# A nanobody against a Capnocytophaga prolyl isomerase

A tyrosine on one of the target's strands marks this site, hydrogen bonding with the backbone of the nanobody's CDR2 loop. The target is a peptidyl-prolyl cis-trans isomerase from Capnocytophaga canimorsus, possibly a single domain of it.

Target sequence: MNTYVDSEHGFKYHYIRQNPEATYTAKFGDIVTYTYGITNLEGKTIYEITPTPLVYYVDKEELFYGLRTALKILKENETARFFFPSEIAFGYHGDKNKIGSNQPIIVEVTVLKIEKEEKSTSENQQ

Starting nanobody: QVQLQESGGGLVQAGGSLRLSCVASGRTFSKYQSVWFRQAPGKERKFVAAIRGRATLYAESVKGRFTISRDNAKNTVHLQMNSLKPEDTAVYYCHSFLALNFEQYWGKGTQVTVSS

The predicted pose of the binder on its target:
């Protein structure tokens, strides 16, 4: 029986795979390597899992709020299914493609790797 | 509207090098993840390398031999392929993905053939 977690961000999620050996979650500026796919609430695929791992620079790039938050909840090598009401996802306007107005979604996210921001990355360049 | 055009493929002896290029036209791709995939005859298309900003990802089979790089000013992504092996023979595809809205584009591919 799956136990859902109520987040403080307005959505619920449950783990598919946990990594009890990991303790670190991504912070501002970290680099997260991940995959995800999207279904409707009935489980029908809207977007299949991404064809390649994606890279996200935490809070340095735009993603819809639910996904940005999910990538800071999961630890390395964890998978979870997130239930996003539309206001946490694509809202009134949808994504102008397969996700319509005010559509809630289920997003299955896997975090493959978290790389801490290197402090020497850009500080000395003009 | 948006087009990706690969170049730089060809026939090379094992141990040799090739440099692939993928030029994007129609809009600036600086916000996209750029990816190289390859597909050998009769096999599934497989991930080779990806670049997003300064972060790079490589398939284990090419680590240390291939280098992906990006020139945002020229909207061009490169794949430097060194120490080529016959198992690297495939059609190489350029791919761009924008996670914000699931926007993606594929090139038509360039053939790489590595002979013994």
């Amino acid at each position: 029986m799956n136990t859902y977690v109520d987040s403080e961000h307005g959505f619920k999620y449950h783990y598919i795979r946990q990594n009890p050996e990991a303790t670190y979650t991504a912070k501002f500026g970290d680099i997260v390597t991940y995959t995800y796919g999207i279904t409707n609430l009935e489980g029908k695929t809207i977007y299949e899992i991404t064809p390649t791992p994606l890279v996200y620079y935490v809070d340095k790039e735009e993603l819809f709020y639910g996904l940005r938050t999910a990538l800071k909840i999961l630890k390395e090598n964890e998978t979870a299914r997130f239930f996003f009401p539309s206001e946490i996802a694509f809202g009134y306007h949808g994504d102008k493609n397969k996700i319509g107005s005010n559509q809630p979604i289920i997003v299955e996210v896997t975090v493959l790797k978290i790389e801490k921001e290197e402090k020497s990355t850009s500080e000395n360049q003009q | 509207q948006v087009q990706l055009q690969e170049s730089g493929g060809g026939l090379v002896q094992a141990g040799g090098s090739l440099r692939l290029s993928c030029v994007a036209s129609g809009r600036t791709f600086s916000k996209y993840q750029s990816v190289w995939f390859r597909q050998a005859p009769g096999k599934e298309r497989k991930f080779v390398a990806a670049i997003r900003g300064r972060a790079t990802l490589y398939a284990e089979s090419v680590k240390g031999r291939f280098t992906i790089s990006r020139d945002n000013a020229k909207n061009t992504v490169h794949l430097q392929m060194n120490s080529l092996k016959p198992e690297d023979t495939a059609v190489y595809y350029c791919h761009s993905f924008l996670a914000l809205n699931f926007e993606q584009y594929w090139g038509k591919g360039t053939q790489v053939t590595v002979s013994s």

Every structure and binding effect here is computed, and none is measured. Numbering runs sequentially along each chain, without an antibody scheme. Each round makes its swaps in the running best, initially the starting nanobody.

## The loops around the target's Glu61, Glu62 and Phe90

What is the expected affinity change with methionine in place of Leu100? None to speak of. This CDR3 leucine rests against the target's Glu62 and Leu63, while methionine, similarly nonpolar, keeps only Glu62. The Leu63 contact seems to matter little, and leucine stays.

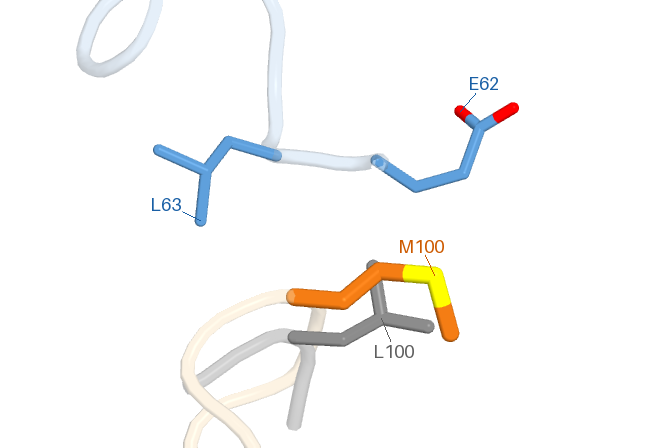
Methionine in place of Leu100 beside the target's Glu62 and Leu63, with the old side chain gray, the new one orange and target residues blue. The close-ups each come from a single predicted structure, whose polar contacts are dashed; a bond that most other predictions lack is treated as absent in the text.

What does histidine in place of Arg52 do to predicted affinity? It raises it. In CDR2, arginine forms a salt bridge with the target's Glu61. Histidine instead lies against that glutamate and hydrogen bonds to it, preserving the contacts with the target's Val55 and Tyr57. A compact ring may fit better than a long, flexible chain. His52 joins the running best.

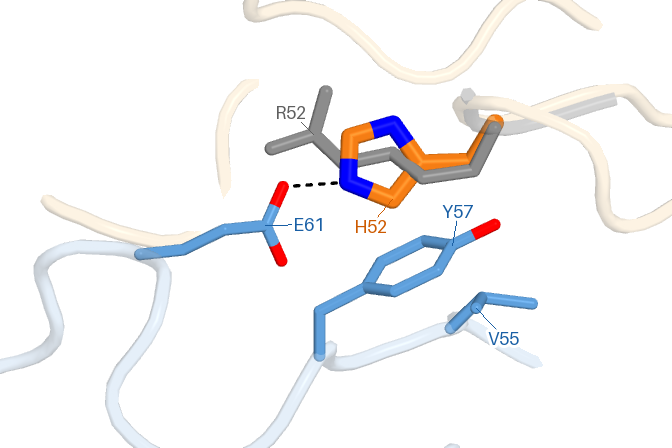
Histidine in place of Arg52, with the target's Val55, Tyr57 and Glu61.

With valine in place of Asn101, does the nanobody hold on as well as before? No, it is predicted to hold less well. The CDR3 asparagine grazes the target's Phe90 and Asp95, whereas valine finds no lasting partner. The binder's Phe97 and Phe102 gain the target's Thr50, but Phe102 loses Ile38, and the binder's Leu57 loses the target's Pro53 and Val55, suggesting a wider shift. Asparagine stays.

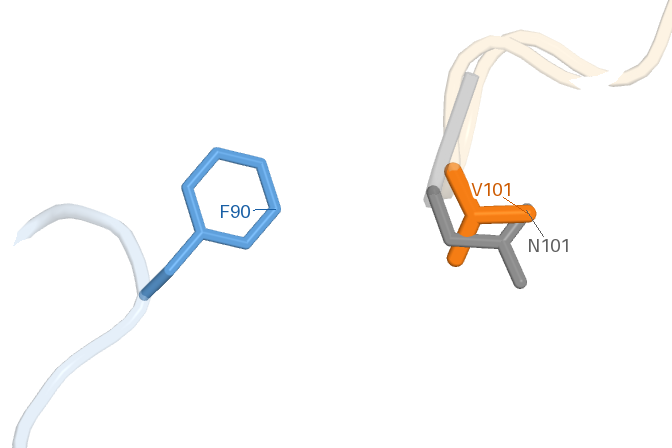
Valine in place of Asn101, with the target's Phe90.

What affinity change is expected from isoleucine in place of Leu100 plus glutamate in place of Asn101? A decrease. The complex cannot be modelled reliably, so the new contacts are unknown and neither swap can be singled out. Both are dropped.

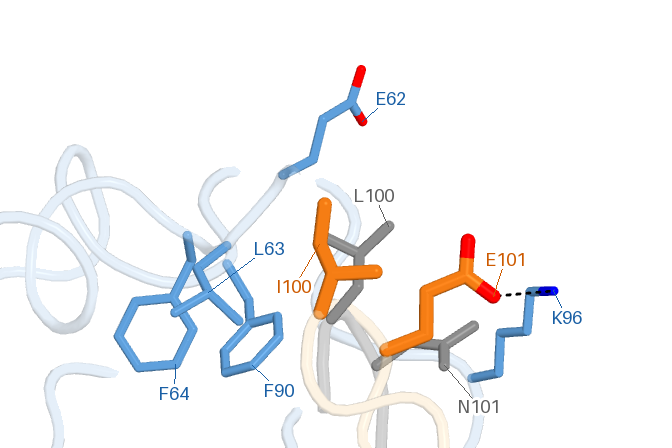
Isoleucine in place of Leu100 and glutamate in place of Asn101, with the target's Glu62, Leu63, Phe64, Phe90 and Lys96.

## The strands bearing the target's Tyr36 and Tyr57

What do valine in place of Ala55 and glutamine in place of Phe102 do to predicted affinity? They raise it. The larger CDR2 side chain adds a nonpolar contact with the target's Ile31. In CDR3, glutamine gives up the target's Phe90, stays against Ile38 and Tyr47, and hydrogen bonds to Tyr36 and Asp95, which a phenyl ring cannot do. The binder's Phe97 and Ala99 also settle against Tyr36. Either swap could be responsible, and both are carried forward.

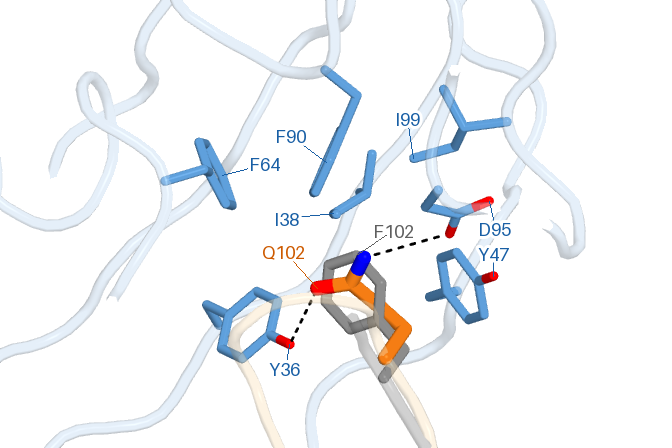
Glutamine in place of Phe102, with target residues including Tyr36, Ile38, Tyr47, Phe90 and Asp95.

With serine in place of Gly53 and arginine in place of Tyr58, is the target held as well as before? No, the modelled hold is weaker. Serine leans more fully on the target's Tyr57, arginine forms a new salt bridge with Glu123, and the binder's Phe47 reaches Gln126. However, the binder's His52 and Arg54 lose their backbone hydrogen bonds to Tyr57, which may outweigh those gains. Neither CDR2 swap is kept.

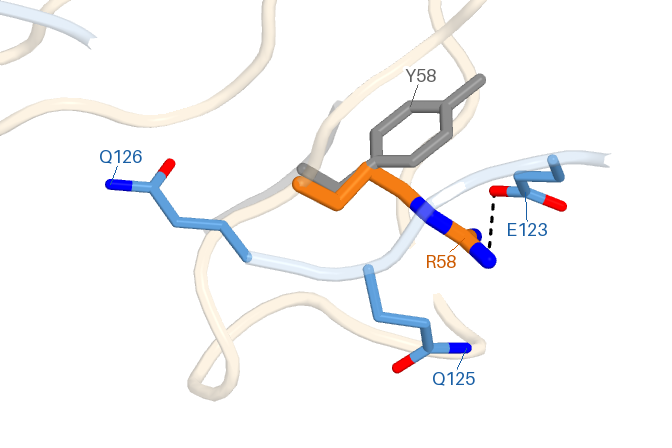
Arginine in place of Tyr58, with the target's Glu123, Gln125 and Gln126.

What is the expected affinity change with leucine in place of Asn101? A decrease. Asparagine brushes the target's Asp95, while leucine makes no consistent contact. A small polar residue may better suit this spot or the loop's shape, and asparagine remains.

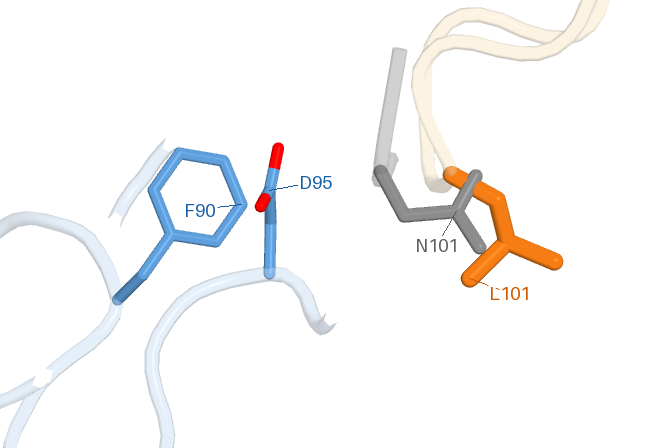
Leucine in place of Asn101, with the target's Phe90 and Asp95.

What does serine in place of Phe97 do to predicted affinity? It lowers it sharply. This CDR3 ring sits against the target's Tyr36, Thr50 and Leu54, whereas serine scarcely reaches Leu54. Removing the ring probably leaves a hollow in a largely nonpolar patch. Phenylalanine stays.

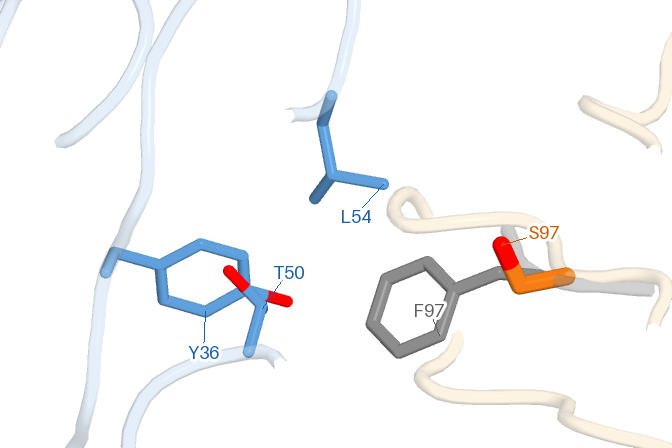
Serine in place of Phe97, with the target's Tyr36, Thr50 and Leu54.

## The rim and the target's Thr52 loop

With leucine in place of Tyr58, does the nanobody still hold on as well? Yes, about as well in the prediction. Neither side chain engages the target steadily, which fits the lack of change. The running best keeps tyrosine.

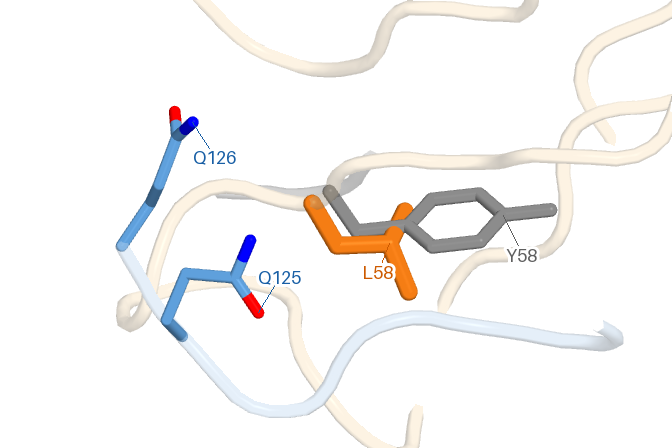
Leucine in place of Tyr58, with the target's Gln125 and Gln126.

What affinity change is expected from glutamate in place of Gln104? An increase. Neither residue has a regular target partner at this CDR3 position, though the backbone of the binder's Gln102 gains a hydrogen bond to the target's Asn97. The effect may be indirect, through loop shape or charge. Glu104 is carried forward.

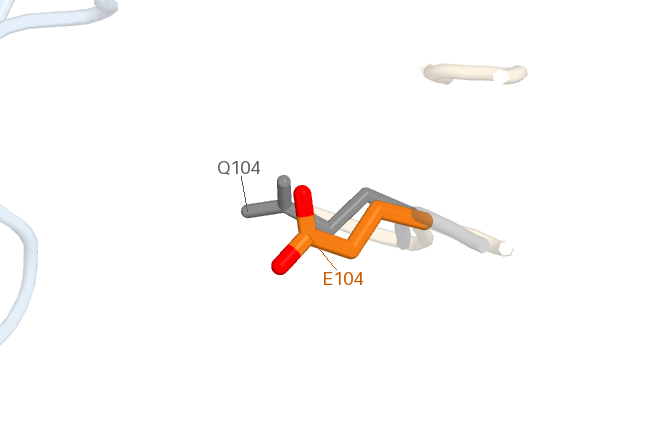
Glutamate in place of Gln104, with no target residue near enough to draw.

What does serine in place of Val35 do to computed affinity? It raises it. This CDR1 valine presses on the target's Thr52, which serine only skims. Meanwhile the binder's Phe47, Leu57 and Phe97 gain contact with the target's Pro53, Val55 and Thr50, respectively. A smaller side chain may let its neighbours settle closer. Ser35 enters the running best.

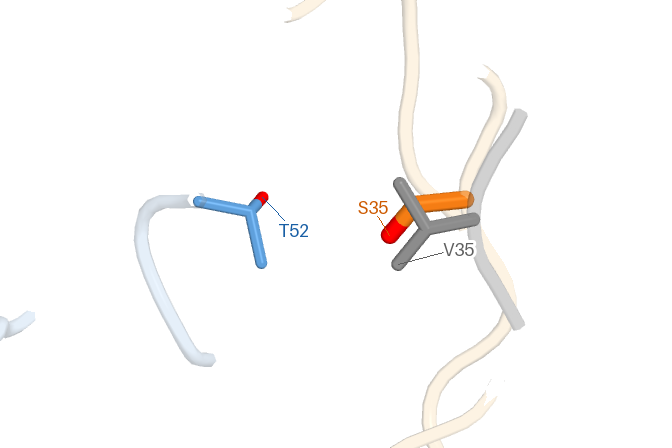
Serine in place of Val35, with the target's Thr52.

## CDR2 and CDR3 against the target's acidic loops

With leucine in place of Ala50 and aspartate in place of Leu100, is the hold as good as before? Yes, it is predicted to be about the same. Leucine trades a faint touch on the target's Thr52 for contact with Pro53, while the binder's Phe47 and Leu57 lose the target's Pro53 and Val55. Aspartate keeps the old contacts and hydrogen bonds to the target's Phe64 backbone, but brings negative charge near Glu62. Gains and costs may cancel, and neither swap is kept.

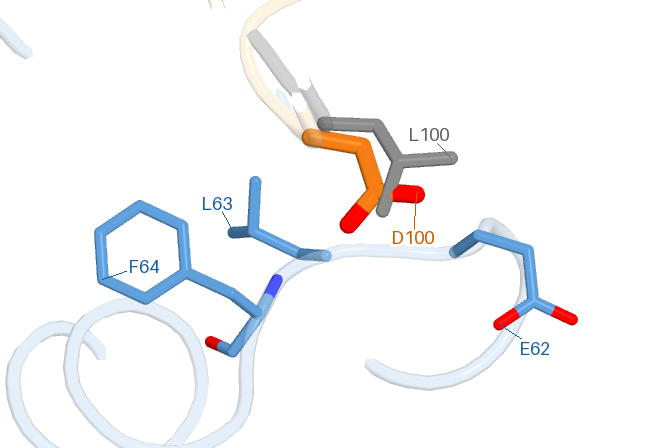
Aspartate in place of Leu100, with the target's Glu62, Leu63 and Phe64.

What is the expected affinity change with phenylalanine in place of His52 and arginine in place of Asn101? A large decrease. Phenylalanine covers the same residues as histidine but cannot hydrogen bond to the target's Glu61. Arginine grazes only the target's Asp95, where asparagine also brushes Tyr47 and Asn97, and the binder's Phe47 loses Pro53. This round cannot apportion the blame, and both swaps are dropped.

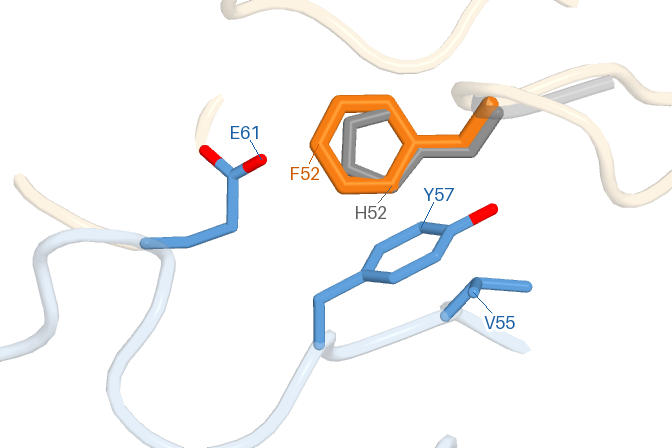
Phenylalanine in place of His52, with the target's Val55, Tyr57 and Glu61.

What does tyrosine in place of Gln102 do to predicted affinity? It lowers it. Tyrosine lies against the target's Tyr36, Tyr47 and Thr50 and hydrogen bonds to the Glu48 backbone, but forfeits the Phe90 contact and the hydrogen bonds to Tyr36 and Asn97. The slimmer amide seems the better match, and it stays.

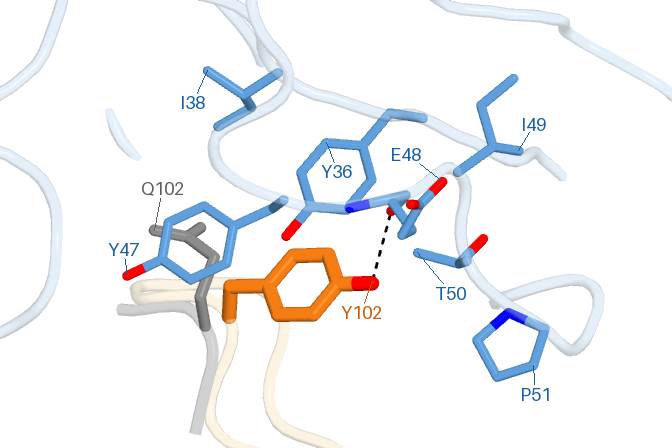
Tyrosine in place of Gln102, with target residues including Tyr36, Tyr47, Glu48 and Thr50.

With asparagine in place of Leu100, does the nanobody hold on as well as before? Yes, the modelled hold is much the same. Asparagine still meets the target's Glu62 and Leu63, adding hydrogen bonds to Glu62 and the Phe64 backbone. These may merely repay the cost of shedding water. Leucine remains.

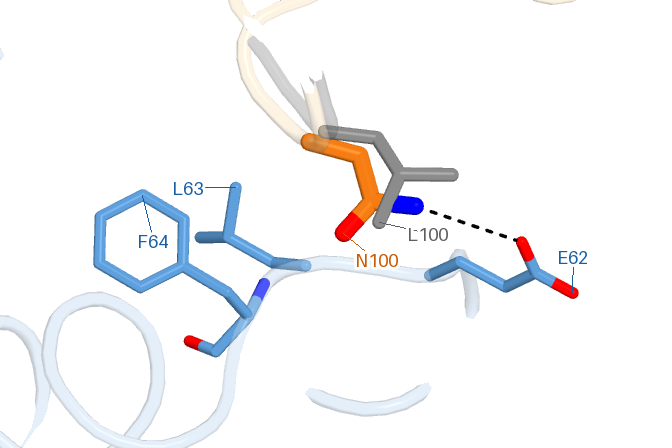
Asparagine in place of Leu100, with the target's Glu62, Leu63 and Phe64.

What affinity change is expected from leucine in place of Asn101, now that Ser35 and Glu104 are present? A decrease again. Asparagine's light touches on the target's Tyr47, Asp95 and Asn97 disappear, although such faint contacts hardly explain the result alone. The swap is dropped.

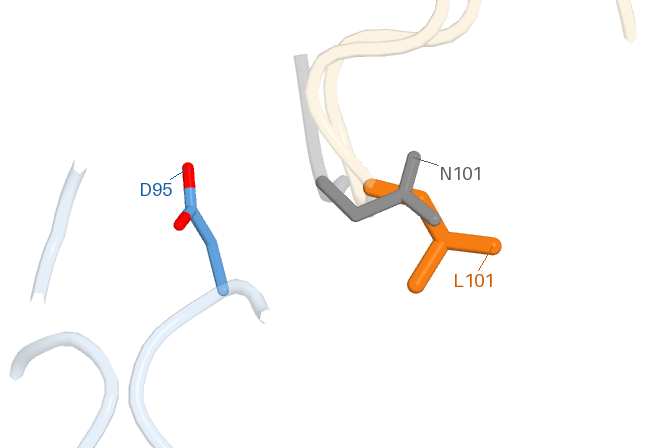
Leucine in place of Asn101, with the target's Asp95.

## The whole interface

The best design overall has serine in place of Val35, histidine in place of Arg52, valine in place of Ala55, glutamine in place of Phe102 and glutamate in place of Gln104. It is predicted to bind far better than the start, with a confidently modelled interface.

Final nanobody: QVQLQESGGGLVQAGGSLRLSCVASGRTFSKYQSSWFRQAPGKERKFVAAIHGRVTLYAESVKGRFTISRDNAKNTVHLQMNSLKPEDTAVYYCHSFLALNQEEYWGKGTQVTVSS

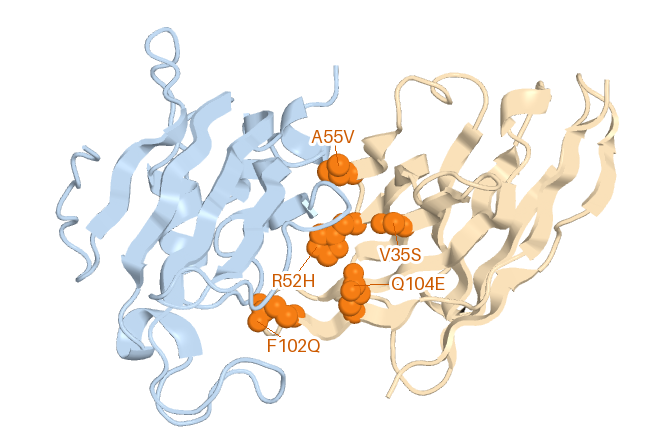
The final complex, with the target pale blue, the binder pale orange and side chains that differ from the start as orange spheres.

What does this target want from a binder? The predictions favor a large nonpolar side chain at binder position 97, against the target's Tyr36, Thr50 and Leu54, and histidine at 52, hydrogen bonding to Glu61. They favor a CDR2 backbone bonded to the target's Tyr57, glutamine over tyrosine at 102, a small serine at 35 and glutamate at 104. Valine at 55 fits, though its own contribution is untested. The binder's Gln33, Phe37, Phe47 and Leu57, never swapped, line the target from Pro51 to Val55.

Position 100 accepts leucine, methionine or asparagine, and position 58 accepts tyrosine or leucine. The predictions argue against shrinking Phe97 to serine, putting valine or leucine in place of Asn101, or gaining contacts at the rim at the expense of CDR2's backbone hydrogen bonds.